The most distinctive residue of the site was a tyrosine in a loop of the target, which offered both an aromatic ring to pack against and a polar group for hydrogen bonding. The target was a WG repeat protein from Flavobacterium, and the sequence studied may be only one of its domains. Everything reported here, structures and outcomes alike, was computed; no binding was measured in the laboratory.

Target sequence: MSYLTLITLSLVFNNTVLVEGKGFKGYIFSKEYKNKYFVRDTDKLFTPTIENIMEVEKLLNQKSKDIKRNKLSTENKCWNYNKLCKYNRQYFGEIDENGNKMIFVNFILKKSTPEYWNKDVVIVLDDSCDYVWNDKIKIDDVQN

Starting binder, a minibinder of 93 residues: MEYKILKRLEKPVTVEGKEGKIVVDYVEDEDYNPVDVAVYDEDGNVVLNIIQLRKGKPLEEVVKALKEHLKEDPPYDEETKKKIVELLDELLK

Co-folded model of the target and the binder:
């Protein structure tokens, strides 16, 4: 009687996968994701796995500790490693010229995250680094 | 605090030969008065987004900055650019 009969076909192209863990929440974008205004350093893309995200988040936390210890200036760098927990993530896989797996991470302030962040990279104009910033993290894969 | 849209304006536009739409949002933010421009294709996928910010500036100045960006970079076709500017002008009314 009370039954959800609309398990509809979500017809859609869901290019992203939600991932959430201790101190992070974000979307993994597939290698098929394209946006003509999102310029990547390479044409060699991959879809990050959950395991890749776990590794990159550990590396982000390590980098945060390293920056805190060294007291890096914030003038021309848009890195807010002091406040990682305040940001939602968008994850994109790239393979560099040496074959290394890199994860491009776009950080968006949680309170300012637009509705479409699960479908498209959030792009911000001007130097508003406390709103959106990014980094690219090499993950431990393949190359010796 | 949740992402809150103070004003939303829309206009149809052609995306890759099909009917899409432009959405311009004036967003509540204590520091910035953000203006969010998003272009959607026929299927509702976002194919372009830009958020213009200017810390501590009134909406008029944020709109002016976005218009300057549209002249220089990133690339847009002229129909889409024109329609975005029309919506930005409407936003200030």

The tyrosine was Y116 of the target. In the starting model, the binder's D36 and N49 both formed hydrogen bonds with it, and A38 and V46 lay against it. Close by ran a target strand that included I123, V124 and L125, and the binder's fourth strand, residues 48 to 53, paired with it. Target residues Y37, Y131 and the acidic D120, D126 and D130 bordered this region. The starting design was the first parent sequence. Each variant was compared with the current parent and replaced it only if predicted to bind better.

The first variant carried N49K, Q52E and Y76F, and it was expected to be a far weaker binder than the parent sequence, which was kept. The side chain of N49 had hydrogen-bonded to Y116, D120 and the backbone of V121 and I123. Q52 had packed on L125 and hydrogen-bonded to D126, while Y76 had only grazed Y37. With all three changed, the model gave no trustworthy placement of the binder. E52 would have brought a negative charge towards D126, a possible cause, but the three effects could not be separated.

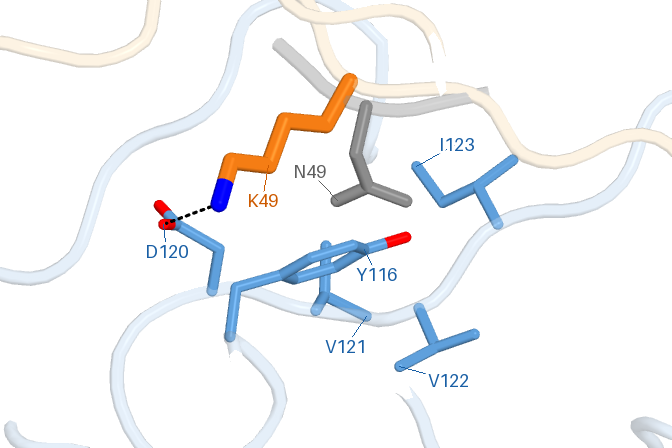
Close-up of N49K, with the old side chain in gray, the new one in orange and target residues Y116, D120, V121, V122 and I123 in blue. The close-ups each come from a single predicted structure, whose polar contacts are dashed; the text counts only contacts that most of the models share.

The next variant combined L53V with P75V. It was expected to be a stronger binder and became the parent sequence. L53 had packed on V124, S128 and Y131; V53 packed on V124 and D126 and gained a backbone-to-backbone hydrogen bond with L125. At the edge of the site, P75 had touched Y37, whereas V75 reached both K36 and Y37. Elsewhere K55 gained a salt bridge with D130. The smaller valine at 53 may have let the strands pair more closely, though the gain belonged to the pair of substitutions.

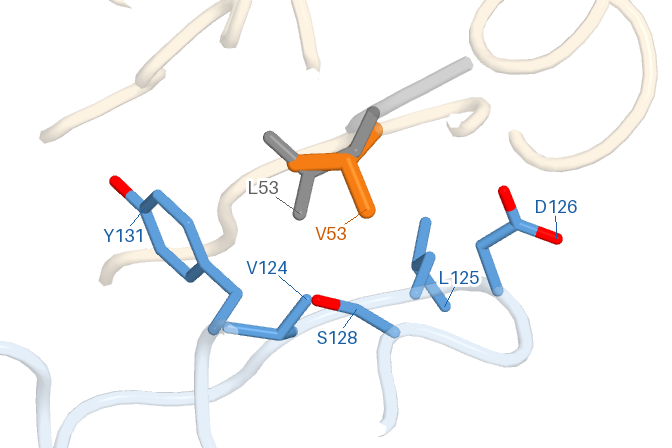
Close-up of L53V, with target residues V124, L125, D126, S128 and Y131.

Y32G, V53P and Y76F were then introduced together, and the variant was expected to be a far weaker binder; the parent sequence stood. Y32 had packed on Y131, V53 had paired with the backbone of L125, and Y76 had packed on Y37. No reliable pose was returned for the triple variant. Proline is poorly suited to backbone pairing within a strand, which may have contributed, but the loss of the Y32 ring could have mattered too.

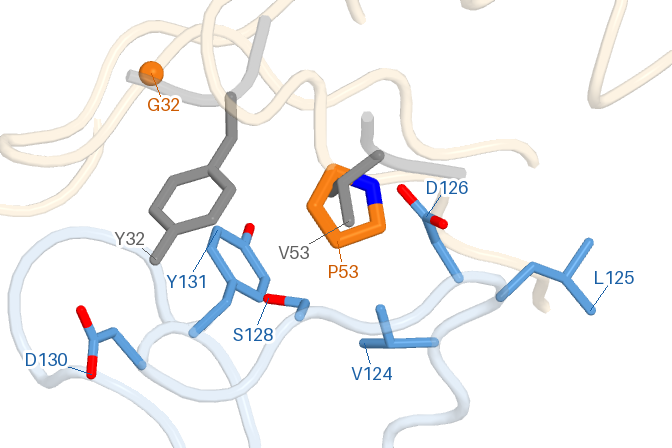
Close-up of V53P and Y32G, the variant laid onto the earlier design's pose, with target residues V124, L125, D126, S128, D130 and Y131.

Y3R, a single substitution in a loop, was expected to give a stronger binder and was carried forward. Y3 had packed on S112, T113 and P114. R3 kept its packing on S112 and P114 and added a salt bridge with E115. The attraction between opposite charges was the likeliest source of the gain.

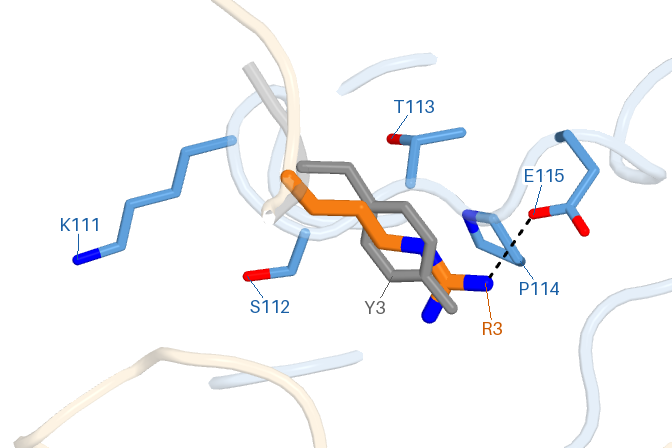
Close-up of Y3R, with target residues K111, S112, T113, P114 and E115.

The variant with M1A, E30D and Y76F was also expected to be a stronger binder, and it became the new parent sequence. Its contacts scarcely explained why. M1 had made only marginal contact with K110 and K111, and A1 made none that lasted. Residue 30 touched nothing on the target before or after, and F76 packed on Y37 just as Y76 had. The improvement could not be assigned to any one of the three.

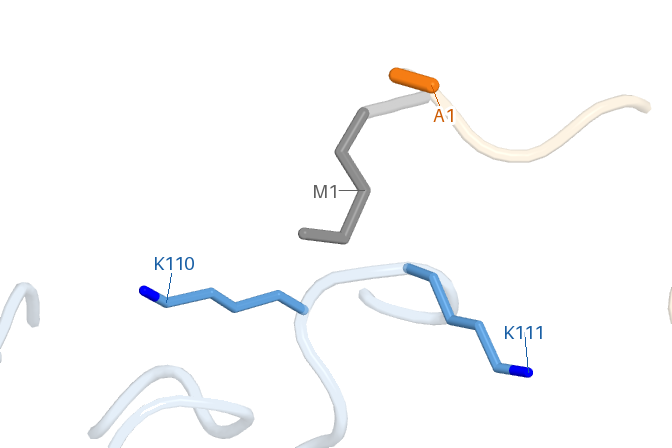
Close-up of M1A, with target residues K110 and K111.

K55D and L66A together were expected to yield a far weaker binder, so the parent sequence was retained. K55 had packed on S128 and formed a salt bridge with D130; D55 made no steady contact. L66, on the helix, had only brushed L125, and A66 did not reach the target. The whole pose shifted, and the binder's D31 lost its salt bridge with K111. Repulsion between D55 and D130 was a plausible cause, although L66A was not tested apart from it.

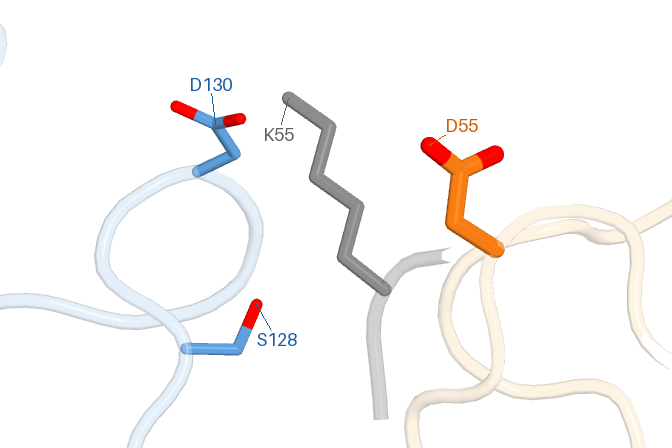
Close-up of K55D, with target residues S128 and D130.

V46L, made alone, was expected to be a weaker binder and was not carried forward. L46 still packed on Y116 and D120, as V46 had. The losses lay nearby: D36 gave up both its hydrogen bond and its packing with Y116, and P34 came away from Y131. The bulk of leucine may have disturbed these neighbors.

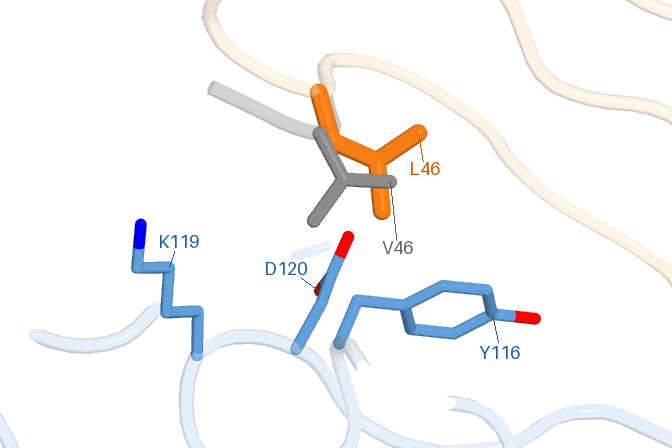
Close-up of V46L, with target residues Y116, K119 and D120.

R3N was expected to bind about as well as the parent sequence, which remained in place. The salt bridge between R3 and E115 disappeared, as did the packing on P114. In exchange, N3 packed on S112 and T113 and formed a backbone-to-backbone hydrogen bond with T113. The new contacts appeared to make up for the lost charge pairing.

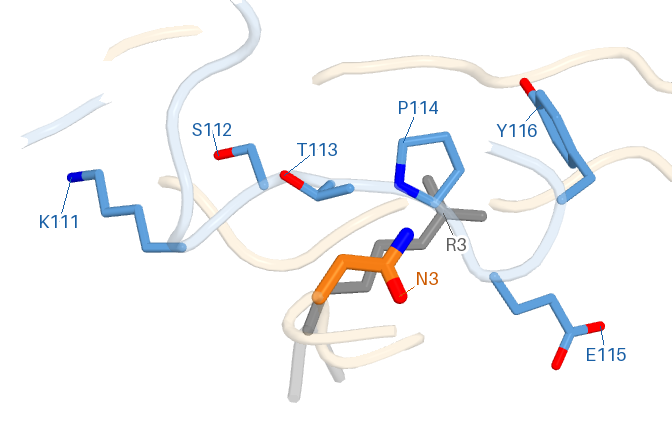
Close-up of R3N, with target residues K111, S112, T113, P114, E115 and Y116.

A38K was paired with D73L, and the variant was expected to be a far weaker binder; it was set aside. A38 had made slight contact with Y116, while D73 had hydrogen-bonded to Y37 and packed on it. The model could not place the variant with confidence. Leucine cannot replace the hydrogen bond of D73, but a long, charged lysine beside Y116 may have been equally harmful.

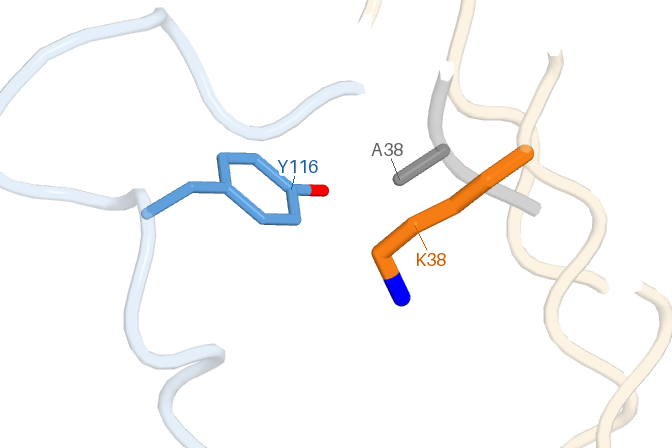
Close-up of A38K, with target residue Y116.

D36N, a single substitution, was expected to make a far weaker binder, and the parent sequence was kept. D36 had both hydrogen-bonded to Y116 and packed on it. Asparagine is nearly the same size and can also form hydrogen bonds, yet no dependable pose emerged. The loss of negative charge was the clearest chemical difference, though the contacts did not show why it should matter so much.

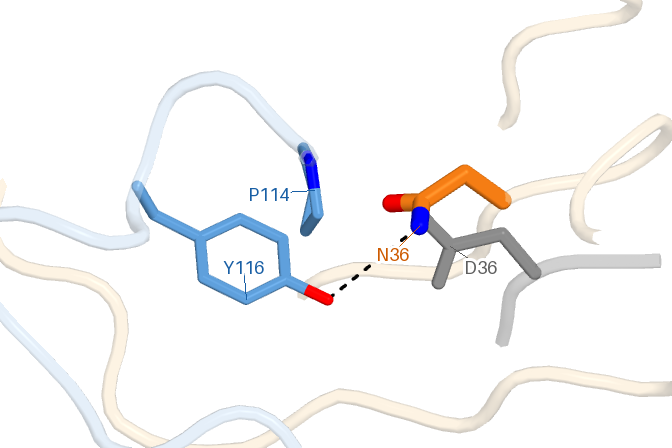
Close-up of D36N, with target residues P114 and Y116.

With N49Y and V53W, the variant was expected to be a far weaker binder and was not adopted. N49 had held its hydrogen bonds to Y116, D120 and the backbone of V121 and I123, and V53 had packed on V124, D126 and Y131 while pairing with L125. No credible placement was found for the double variant. Two large aromatic side chains were probably too bulky for this strand, but their separate effects remained unknown.

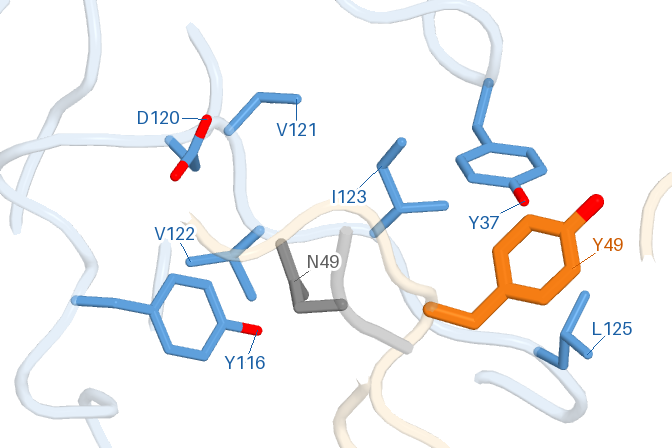
Close-up of N49Y, with target residues Y37, Y116, D120, V121, V122, I123 and L125.

V75W was expected to be a weaker binder than the parent sequence, which it did not replace. W75 still packed on K36 and Y37 and even added a hydrogen bond from its own backbone to K36. Meanwhile I50 lost its packing on I123, and K55 lost its packing on S128. The large indole may have cost more in the neighboring contacts than it gained locally.

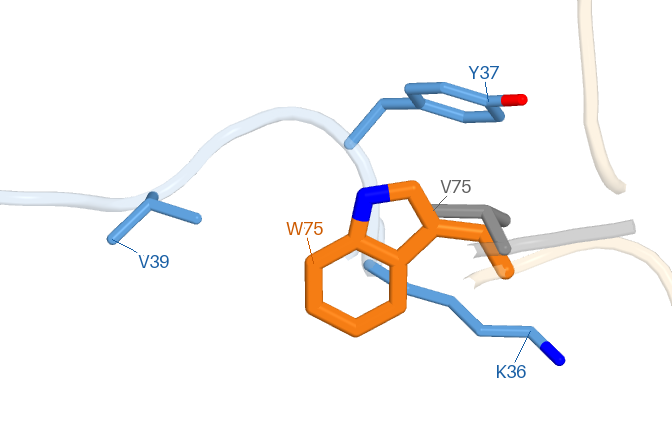
Close-up of V75W, with target residues K36, Y37 and V39.

H69E, on the binder's helix, was expected to be a weaker binder, and the parent sequence stayed. Both H69 and E69 packed on L125, so the list of contacts did not distinguish them. A charged glutamate is probably a poorer partner for a greasy leucine.

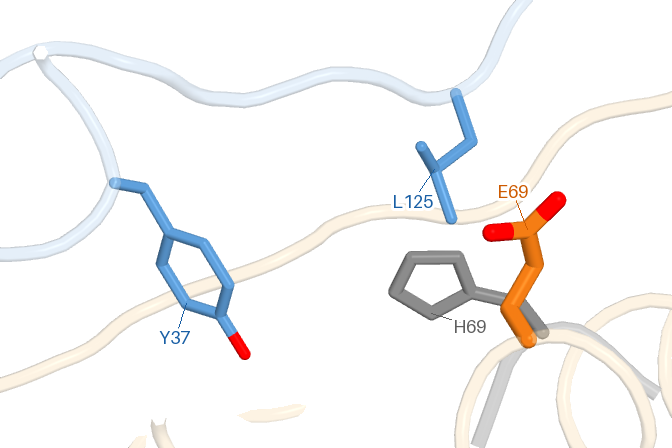
Close-up of H69E, with target residues Y37 and L125.

I51V was likewise expected to be a weaker binder and went no further. V51 preserved the backbone hydrogen bonds with I123 and L125 and the packing on V124. What vanished was the packing of I51 on P114 and Y131, probably because valine is one carbon shorter.

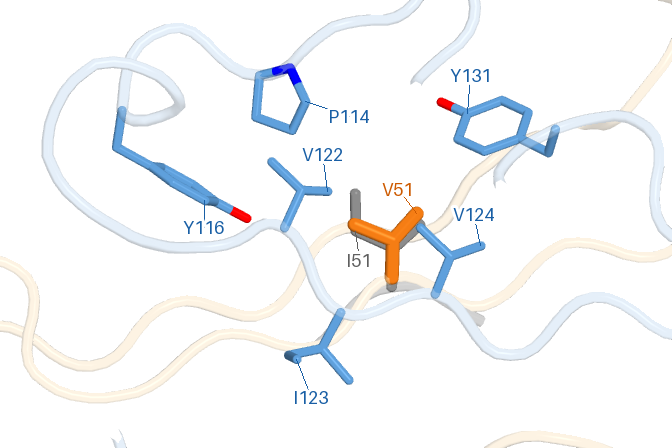
Close-up of I51V, with target residues P114, Y116, V122, I123, V124 and Y131.

R8H and V46E were made together, and the variant was expected to be a far weaker binder; the parent sequence was unchanged. R8 had formed a salt bridge with E115, and V46 had packed on Y116 and D120. The double variant had no confident placement. E46 would have set a negative charge near D120, a likely penalty, but the change at R8 may have contributed.

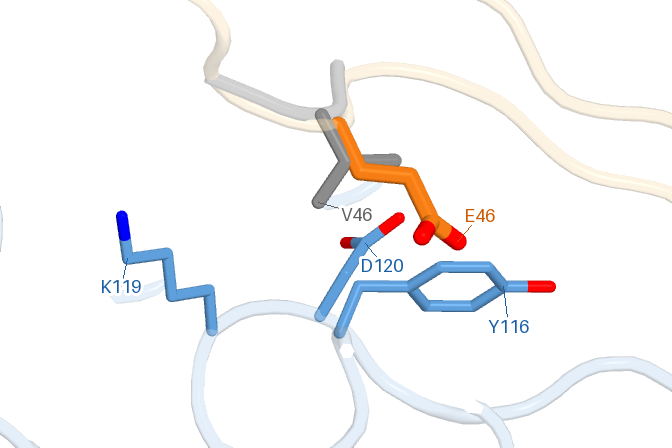
Close-up of V46E, the variant laid onto the earlier design's pose, with target residues Y116, K119 and D120.

N49Q and V53Y, again a pair, were expected to produce a far weaker binder, which was rejected. Glutamine carries the same amide group as N49 but is one carbon longer, and tyrosine is far larger than V53. The model did not settle on a reliable pose. Size was the common thread, although neither substitution was isolated.

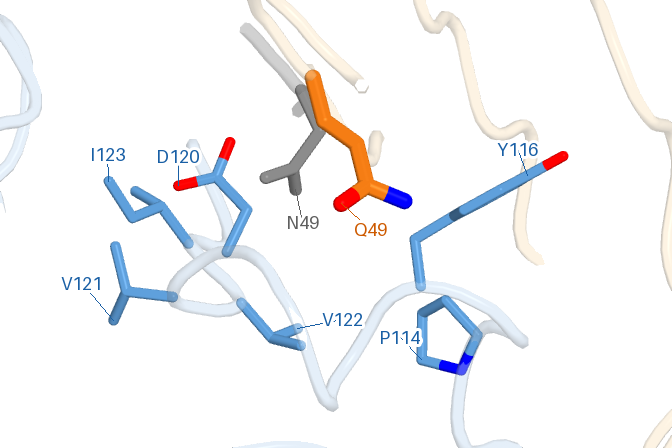
Close-up of N49Q, with target residues P114, Y116, D120, V121, V122 and I123.

I50H was expected to be a far weaker binder, and the parent sequence was retained. I50 had packed on Y37, I123 and L125. H50 gained a hydrogen bond to Y37 and still packed on Y37 and L125, but its contact with I123 was gone. Contacts also rearranged elsewhere, with D31 losing its salt bridge with K111 as D30 gained one. The more polar histidine was probably less at home among the greasy residues I123 and L125.

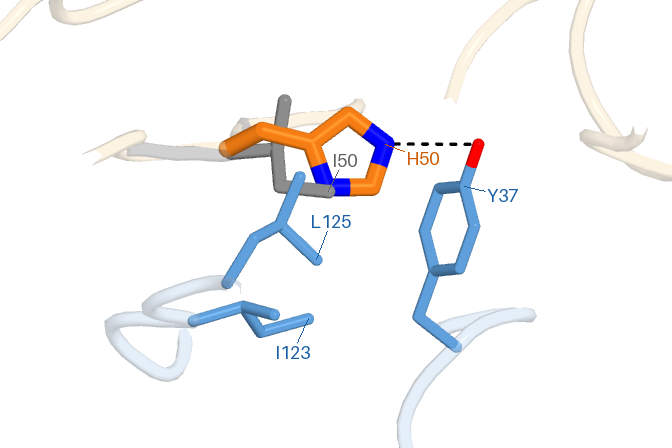
Close-up of I50H, with target residues Y37, I123 and L125.

The best design overall was therefore the variant that had added M1A, E30D and Y76F to L53V, P75V and Y3R. It was expected to be a far stronger binder than the starting design.

Final binder: AERKILKRLEKPVTVEGKEGKIVVDYVEDDDYNPVDVAVYDEDGNVVLNIIQVRKGKPLEEVVKALKEHLKEDPVFDEETKKKIVELLDELLK

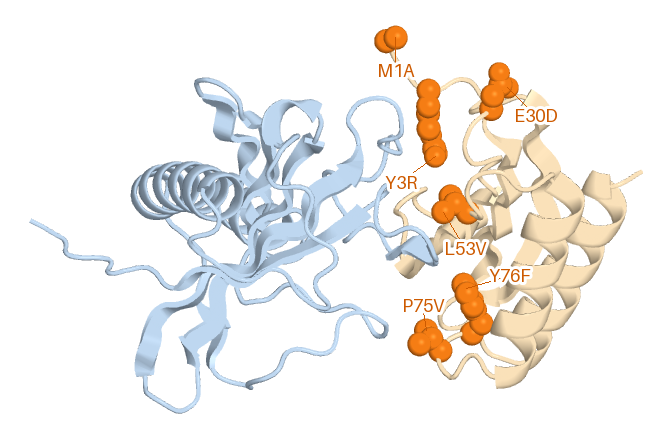
The whole final complex, with the target in pale blue, the binder in pale orange and the side chains that differ from the start shown as orange spheres.

Taken together, the predictions favored a binder whose fourth strand paired with the target's I123 to L125 and whose neighboring residues closed around Y116. At Y116 they favored a negatively charged aspartate at position 36, where even asparagine was costly, and a compact, uncharged valine at 46. Asparagine was favored at 49, since lysine, tyrosine and glutamine all appeared in failed variants, though never alone. Along the strand, isoleucine suited positions 50 and 51, where histidine and valine respectively were worse. Valine suited 53, but every test there came with other substitutions. Around the rim, K55 matched the acidic D130, and histidine at 69 was preferred to glutamate against L125. Valine at 75 was preferred to tryptophan beside K36 and Y37. A positive charge near E115 appeared useful, yet R3 could give way to asparagine with little change, and R8 was tested only alongside V46E. The predictions advised against bulky side chains on the central strand, proline within it, and added negative charge facing D120, D126 or D130, with the caution that most evidence on these last points came from combined substitutions.